Side-chain replacements in an antibody Fv against a recombinase

Target, a recombinase: MKGAPVTKAQQAYWSLLCDHVGCIACRADDRLNNWCSVHHIEGRTKPDAHWLVLPLCAPHHQGTGGNVIAVHINKFRFEQRYGAQLELLRQCAEILAAKGFVLPDPVPGILASLPDTRGVTRCEL

Starting Fv, with heavy and light chains each numbered sequentially: VH: QVQLVQSGAEVKKPGASVKVSCKASGYTSTADAYHWVRQAPGQGLEWMGRIGHRPFLNKYAPRLQDRVTMTRDTSTSTVYMELSSLRSEDTAVYYCARNDFNNMNPFDYWGQGTTVTVSS VL: DVVMTQSPLSLPVTLGQPASISCKSSQSLLHADGNNLLNWFQQRPGQSPRRLIYEASKRASGVPDRFSGSGSGTDFTLKISRVEAEDVGVYYCMQILQEPRTFGQGTRLEIK

Predicted complex (target, then binder):
Amino acid sequence: MKGAPVTKAQQAYWSLLCDHVGCIACRADDRLNNWCSVHHIEGRTKPDAHWLVLPLCAPHHQGTGGNVIAVHINKFRFEQRYGAQLELLRQCAEILAAKGFVLPDPVPGILASLPDTRGVTRCEL
Amino acid sequence: QVQLVQSGAEVKKPGASVKVSCKASGYTSTADAYHWVRQAPGQGLEWMGRIGHRPFLNKYAPRLQDRVTMTRDTSTSTVYMELSSLRSEDTAVYYCARNDFNNMNPFDYWGQGTTVTVSS
Amino acid sequence: DVVMTQSPLSLPVTLGQPASISCKSSQSLLHADGNNLLNWFQQRPGQSPRRLIYEASKRASGVPDRFSGSGSGTDFTLKISRVEAEDVGVYYCMQILQEPRTFGQGTRLEIK
């Protein structure tokens, strides 16, 4: 079976990310950019795939040239620059919470089950 | 409301170092970033760099990167800029300015400035 | 480095009249996402700088609507539709497309 269809709750979550977080990588470059779509961290077929997403603009997501590092072009260098993708997901959730949004039910549990990334976010990235 | 309060004026000799502090208070976040900008007497503004909420997010102006270090103490909501090997051309007013990470509102608040005088 | 060139460097204006300040960059400031990464700042005498305009044309919160920004690519303009006494100061453009972030030389606006 291919991946499950996106639910209405998942689509609403994706809209919160794009509208209120924007491209999480652009934020590291001191820019708010709401012209973004979701990137599936672990692909589209695993059970939580549609919750494990990042809002990214097309340059950071797909690569359109210039001086940006796109996750689909070079995942390792993207994570060196911007941090581990699961840590970026945690940051997105923190931004939504700081803005007063209630995270959908699966997301807090998913975040609590993620590996500790504190050592990974050091300067060797 | 946010307020950025900088440390007081400093007089230094060439070759010394200076460390300027910028304490944030009010509605702030540990994820906020801070820029440092300086202004020599009668001259324009020069961007020195920024400090992010994680070390890999720090950026320094290439012209200064060998002499500038930016650090932060999250427990006191204070950021620091240290400039070493001071020269007379480093005489300037040094400003900190905030980048609100959650709303991405850069330079929304500025410190009052810290005068650093380097004289032989 | 991206060089930012402002003109004029000195701008005497009569109260109530319009003012216009030009800023030119040595490279295009148009980001791949379609936005121009240029800010305008005001520094009143004895004060810290204050942001007026971001992304070339968007007014920062609390900035009066007599201030407007325009332009794209390498040519940008800050306009004040009616100069008031409180507008005296130095105006800077700044690019944030590349490191280092760079400012124009400043334009001193004075009431004649």

All structures and binding outcomes here are computational predictions, and none has been measured.

1. The first design pairs heavy Met104 to Gln, in CDR-H3, with light Asp33 to Asn, in CDR-L1. The starting Fv cannot be placed reliably on the target, so the old contacts are unknown. Predicted binding is weaker. No structural explanation is available, and the starting Fv remains the working design.

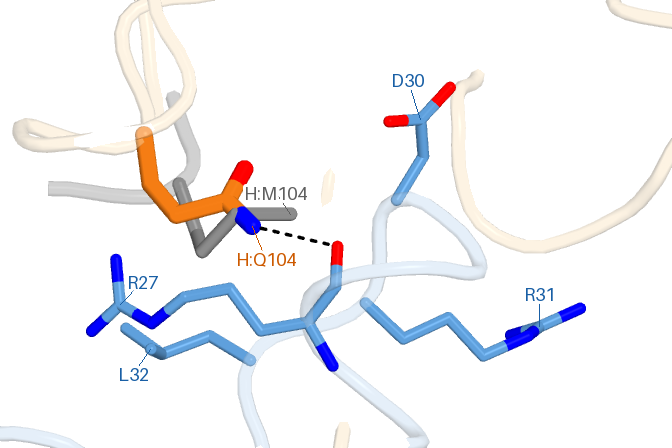
Heavy Met104 to Gln beside target Arg27, Asp30, Arg31 and Leu32, with the old side chain gray, the new one orange and target residues blue. Throughout, dashed lines are the polar contacts of just the one model drawn; the text counts only contacts that most of the models share.

2. Light Arg101 to Ala removes a positive charge from CDR-L3, again without a dependable picture of its partners. The design ranks worse and is set aside. The arginine may supply a useful polar interaction that a methyl group cannot.

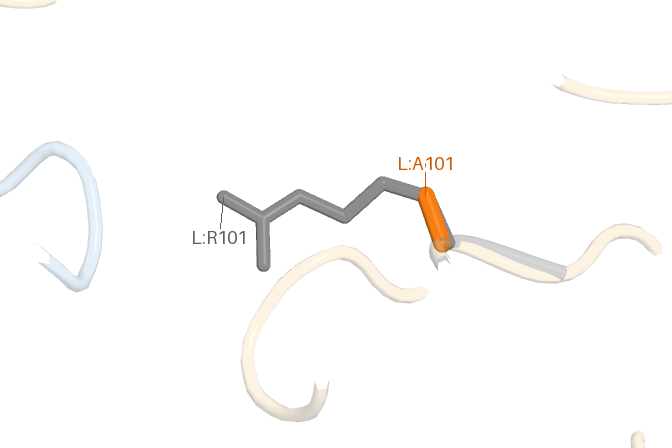
Light Arg101 to Ala, with the two designs superimposed.

3. Heavy Phe56 to Gly removes a CDR-H2 ring whose contacts are likewise uncertain. Predicted binding is far stronger, and this becomes the working design. The Fv now has a defined placement, in which the Gly56 backbone hydrogen-bonds to target Arg81. Glycine probably relieves crowding or permits a loop shape that other residues resist.

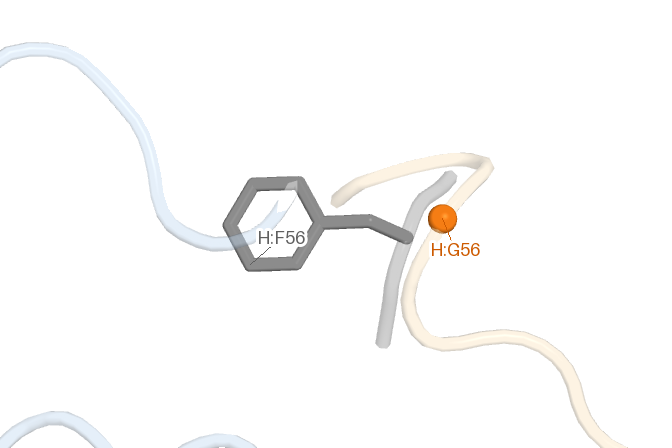
Heavy Phe56 to Gly, with the two designs superimposed.

4. Heavy Gly56 to Val adds a branched side chain where the backbone meets target Arg81. The design ranks worse, so glycine stays. Valine keeps the hydrogen bond and even rests against that arginine, so the contacts alone do not explain the loss. As with phenylalanine, the cost may lie in loop conformation.

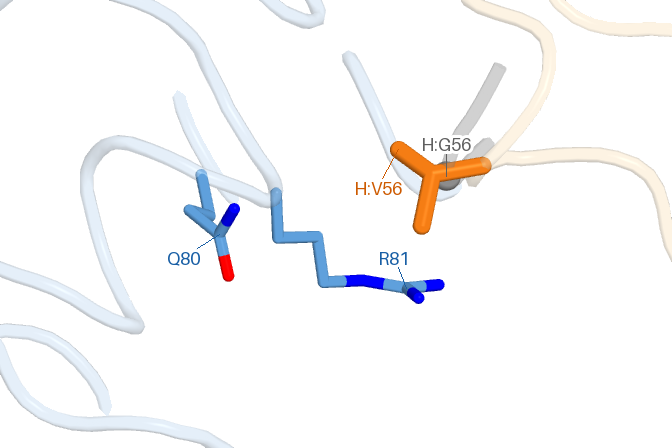
Heavy Gly56 to Val beside target Gln80 and Arg81.

5. Heavy Arg50 to Pro accompanies light Ala32 to Gly. The CDR-H2 arginine lies against target Asp29 and Asp30, close to the like charge of target Arg81; the CDR-L1 alanine touches target Trp35 and hydrogen-bonds to it through its backbone. The pair is predicted to destabilize the complex and is dropped. The Fv sits differently, with heavy Pro50 lacking a consistent partner and light Gly32 bonding backbone to backbone with target Gly66. Losing a positive charge beside two aspartates is a plausible cause, though either replacement could contribute.

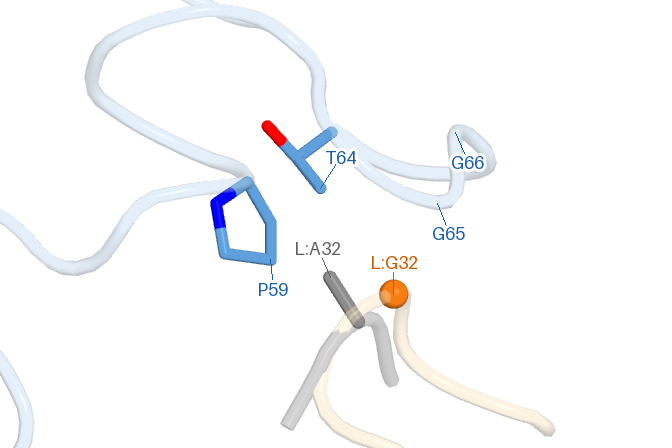
Light Ala32 to Gly in superimposed designs, with target Pro59, Thr64, Gly65 and Gly66.

6. Heavy Ala33 to Tyr enlarges a CDR-H1 residue that only grazes target Asp30. Predicted binding is far weaker, and alanine is retained. Tyrosine contacts target Ala28 and hydrogen-bonds to its backbone, but the Fv shifts, separating heavy Arg50 from target Asp29 and light His31 from target Asn33. The ring apparently needs more room than this site offers.

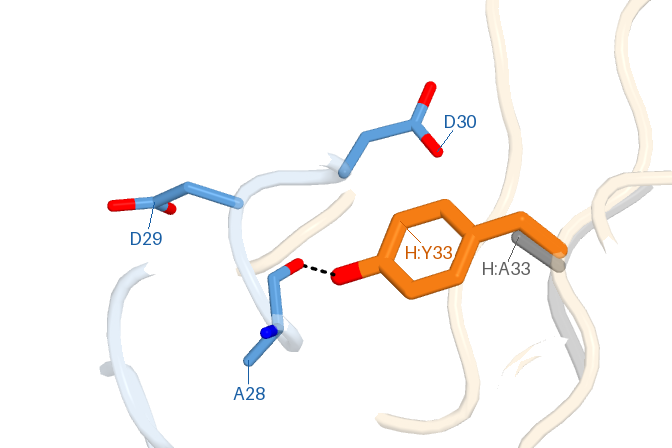
Heavy Ala33 to Tyr beside target Ala28, Asp29 and Asp30.

7. Heavy Pro55 to Asn alters a CDR-H2 residue with no persistent target contact. The ranking is essentially unchanged, and the working design keeps proline. The Fv adopts a different placement, where asparagine brushes target Tyr82, Gly83 and Gly119, probably too lightly to add much.

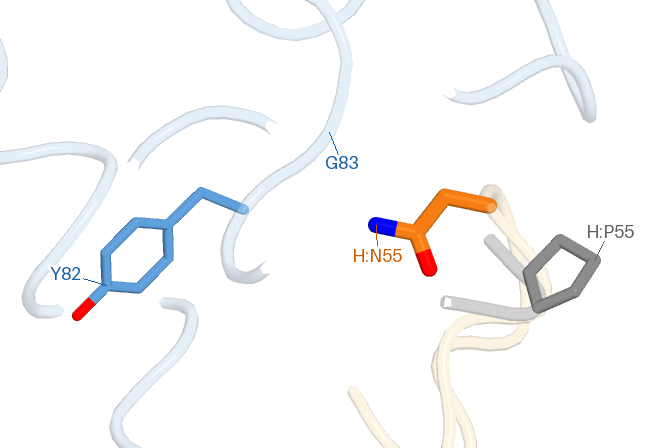
Heavy Pro55 to Asn in superimposed designs, with target Tyr82 and Gly83.

8. Heavy Leu57 to Trp enlarges a CDR-H2 side chain nestled against target Ala28, Arg81 and Tyr82. This design ranks far worse and is discarded. Tryptophan contacts target Ala28, Tyr82 and Leu88, hydrogen-bonding to the tyrosine's backbone. As the Fv shifts, heavy Arg50 and light Arg101 gain hydrogen bonds, but packing is lost between heavy Arg50 and target Asp29, heavy Arg54 and target Tyr82, and light His31 and target Asn33. The new bonds seem not to repay the disturbed fit.

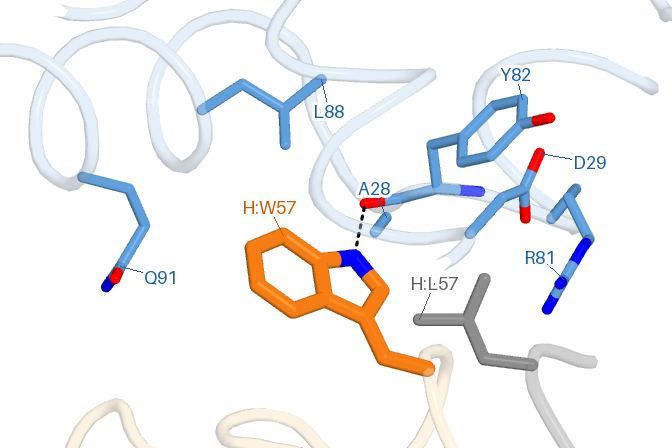
Heavy Leu57 to Trp among target Ala28, Asp29, Arg81, Tyr82, Leu88 and Gln91.

9. Heavy Leu57 to Arg is combined with heavy Phe101 to Tyr. Leucine has the partners just described; the CDR-H3 phenylalanine lies against target Ile24, Arg27, Gln91 and Ile95, its backbone hydrogen-bonded to that arginine. Predicted binding is far weaker, and neither replacement is kept. The Fv no longer has a reliable placement. A charge or hydroxyl may be costly to bury at these sites, but the two effects cannot be separated.

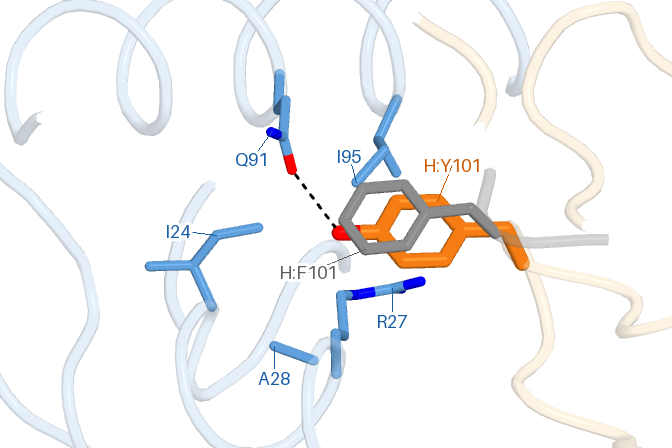
Heavy Phe101 to Tyr among target Ile24, Arg27, Ala28, Gln91 and Ile95.

10. Light Asp33 to Asn, now alone, neutralizes a residue that skims target Leu32, Asn34 and Trp35. Predicted binding is about the same, so aspartate stays. Asparagine settles against target Trp35, while heavy Arg50 loses its packing against target Asp29. The charge appears unimportant, which tentatively points to heavy Gln104 as the liability in design 1, although the background differs.

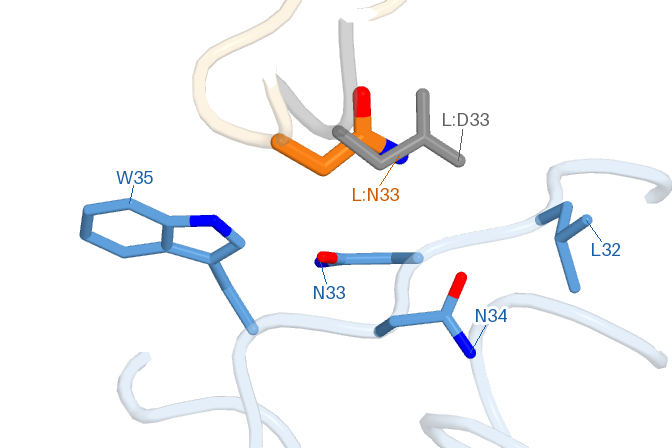
Light Asp33 to Asn beside target Leu32, Asn33, Asn34 and Trp35.

11. Light Ala32 to Leu and light Asp33 to Tyr enlarge the two CDR-L1 residues that meet target Trp35. The design ranks about level and is not adopted. Both new side chains contact that tryptophan, and tyrosine also leans on target Asn34, but alanine's backbone hydrogen bond is gone. Gains and losses may cancel.

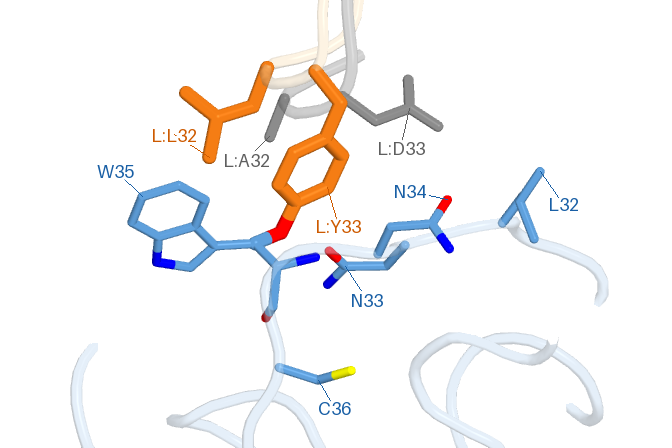
Light Ala32 to Leu and Asp33 to Tyr beside the target stretch from Leu32 through Cys36.

12. Heavy Met104 to Phe replaces a flexible side chain lying against target Arg27, Asp30 and Arg31. It is predicted to stabilize the complex and enters the working design. Phenylalanine keeps those partners and reaches target Leu32, while light Asp33 gains a hydrogen bond to the backbone of target Asn34. A flat ring plausibly fills the site better, since it can pack against both arginine and leucine.

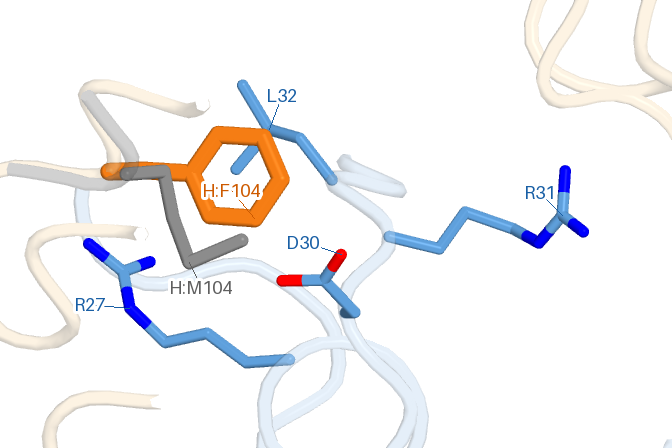
Heavy Met104 to Phe beside target Arg27, Asp30, Arg31 and Leu32.

13. Heavy Phe104 to Thr puts a short polar side chain where the ring meets target Arg27, Asp30, Arg31 and Leu32. The result ranks far worse, and phenylalanine stays. The modelled complex is too uncertain to assign contacts. Together with designs 1 and 12, this suggests a need for nonpolar bulk.

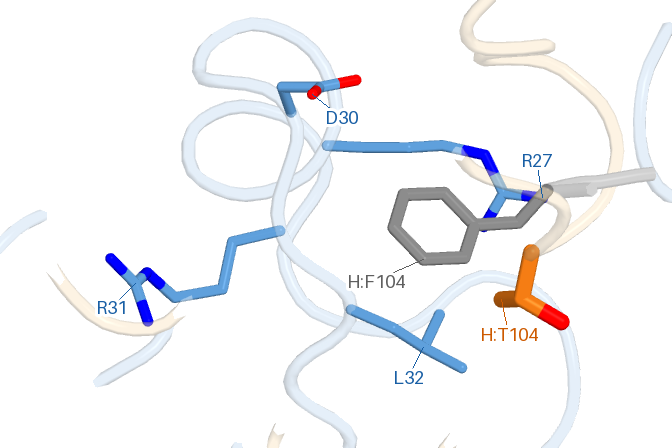
Heavy Phe104 to Thr in superimposed designs, with target Arg27, Asp30, Arg31 and Leu32.

14. Heavy Asn102 to Leu comes with light Ile96 to Ser. The CDR-H3 asparagine touches target Ile95 and hydrogen-bonds through its backbone to target Arg27; the CDR-L3 isoleucine just reaches target Arg31. Predicted binding is stronger, and both are carried forward. Leucine keeps the backbone bond and covers target Glu94, Ile95 and Ala98, while serine's contact remains marginal. Heavy Arg50 is no longer close to target Arg81, though heavy Phe101 loses target Ile24 and light Asp33 loses its new hydrogen bond. Broader helix packing and reduced repulsion are likely contributors, but neither replacement is tested alone.

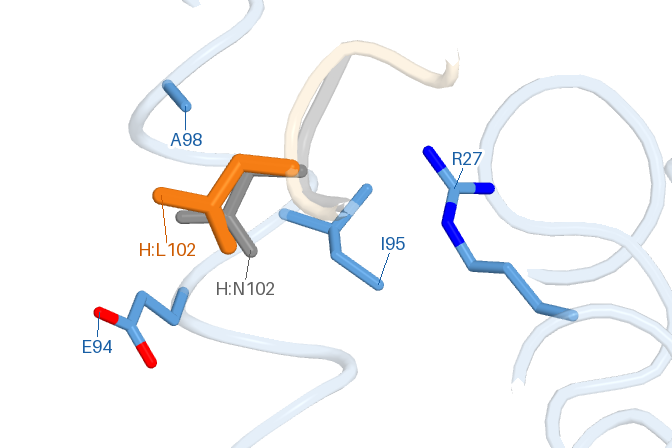
Heavy Asn102 to Leu beside target Arg27, Glu94, Ile95 and Ala98.

15. Heavy Ala31 to Tyr extends a CDR-H1 residue that has no lasting contact with the target. The design ranks better and becomes the working design. Tyrosine rests against Gln91 in a target helix. Unlike heavy position 33, this site probably has space for a ring to add contact without displacing the Fv.

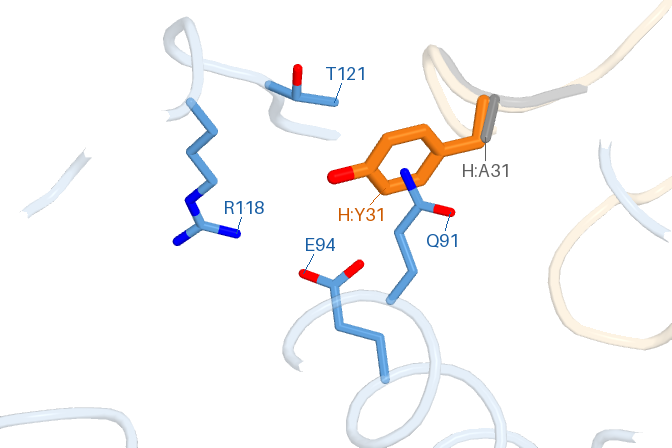
Heavy Ala31 to Tyr near target Gln91, Glu94, Arg118 and Thr121.

Design 15 is the best overall, with predicted binding far stronger than the start and a confidently modelled interface. It carries heavy Tyr31, Gly56, Leu102 and Phe104, and light Ser96.

Final Fv: VH: QVQLVQSGAEVKKPGASVKVSCKASGYTSTYDAYHWVRQAPGQGLEWMGRIGHRPGLNKYAPRLQDRVTMTRDTSTSTVYMELSSLRSEDTAVYYCARNDFLNFNPFDYWGQGTTVTVSS VL: DVVMTQSPLSLPVTLGQPASISCKSSQSLLHADGNNLLNWFQQRPGQSPRRLIYEASKRASGVPDRFSGSGSGTDFTLKISRVEAEDVGVYYCMQSLQEPRTFGQGTRLEIK

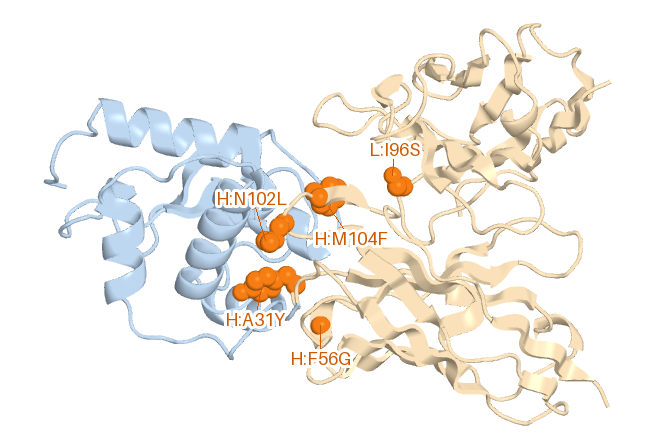
The final complex, with the target pale blue, the Fv pale orange and side chains that differ from the start as orange spheres.

Against this target, the predictions favor polar groups around its Asp30 loop, flanked by nonpolar packing. Target Asp30 takes hydrogen bonds from heavy His35 and Asn99 and a salt bridge from light Arg101, which may explain design 2; heavy Arg50 bonds to the neighboring backbone. In CDR-H3, large hydrophobic side chains are favored: heavy Phe101 and Leu102 cover the helix around target Ile95, and heavy Phe104 lies between target Arg27 and Leu32. In CDR-H2, heavy Arg54 and Gly56 hydrogen-bond to target Arg81, with the medium-sized heavy Leu57 packed alongside. An aromatic ring at heavy position 31 extends the interface.

The predictions disfavor side-chain bulk at heavy positions 33 and 56, tryptophan at heavy 57, a small polar residue at heavy 104, and designs that remove the arginines facing target Asp30. Heavy position 55 and light position 33 appear more tolerant. Added contacts seem to improve predicted binding only when the surrounding fit is largely preserved.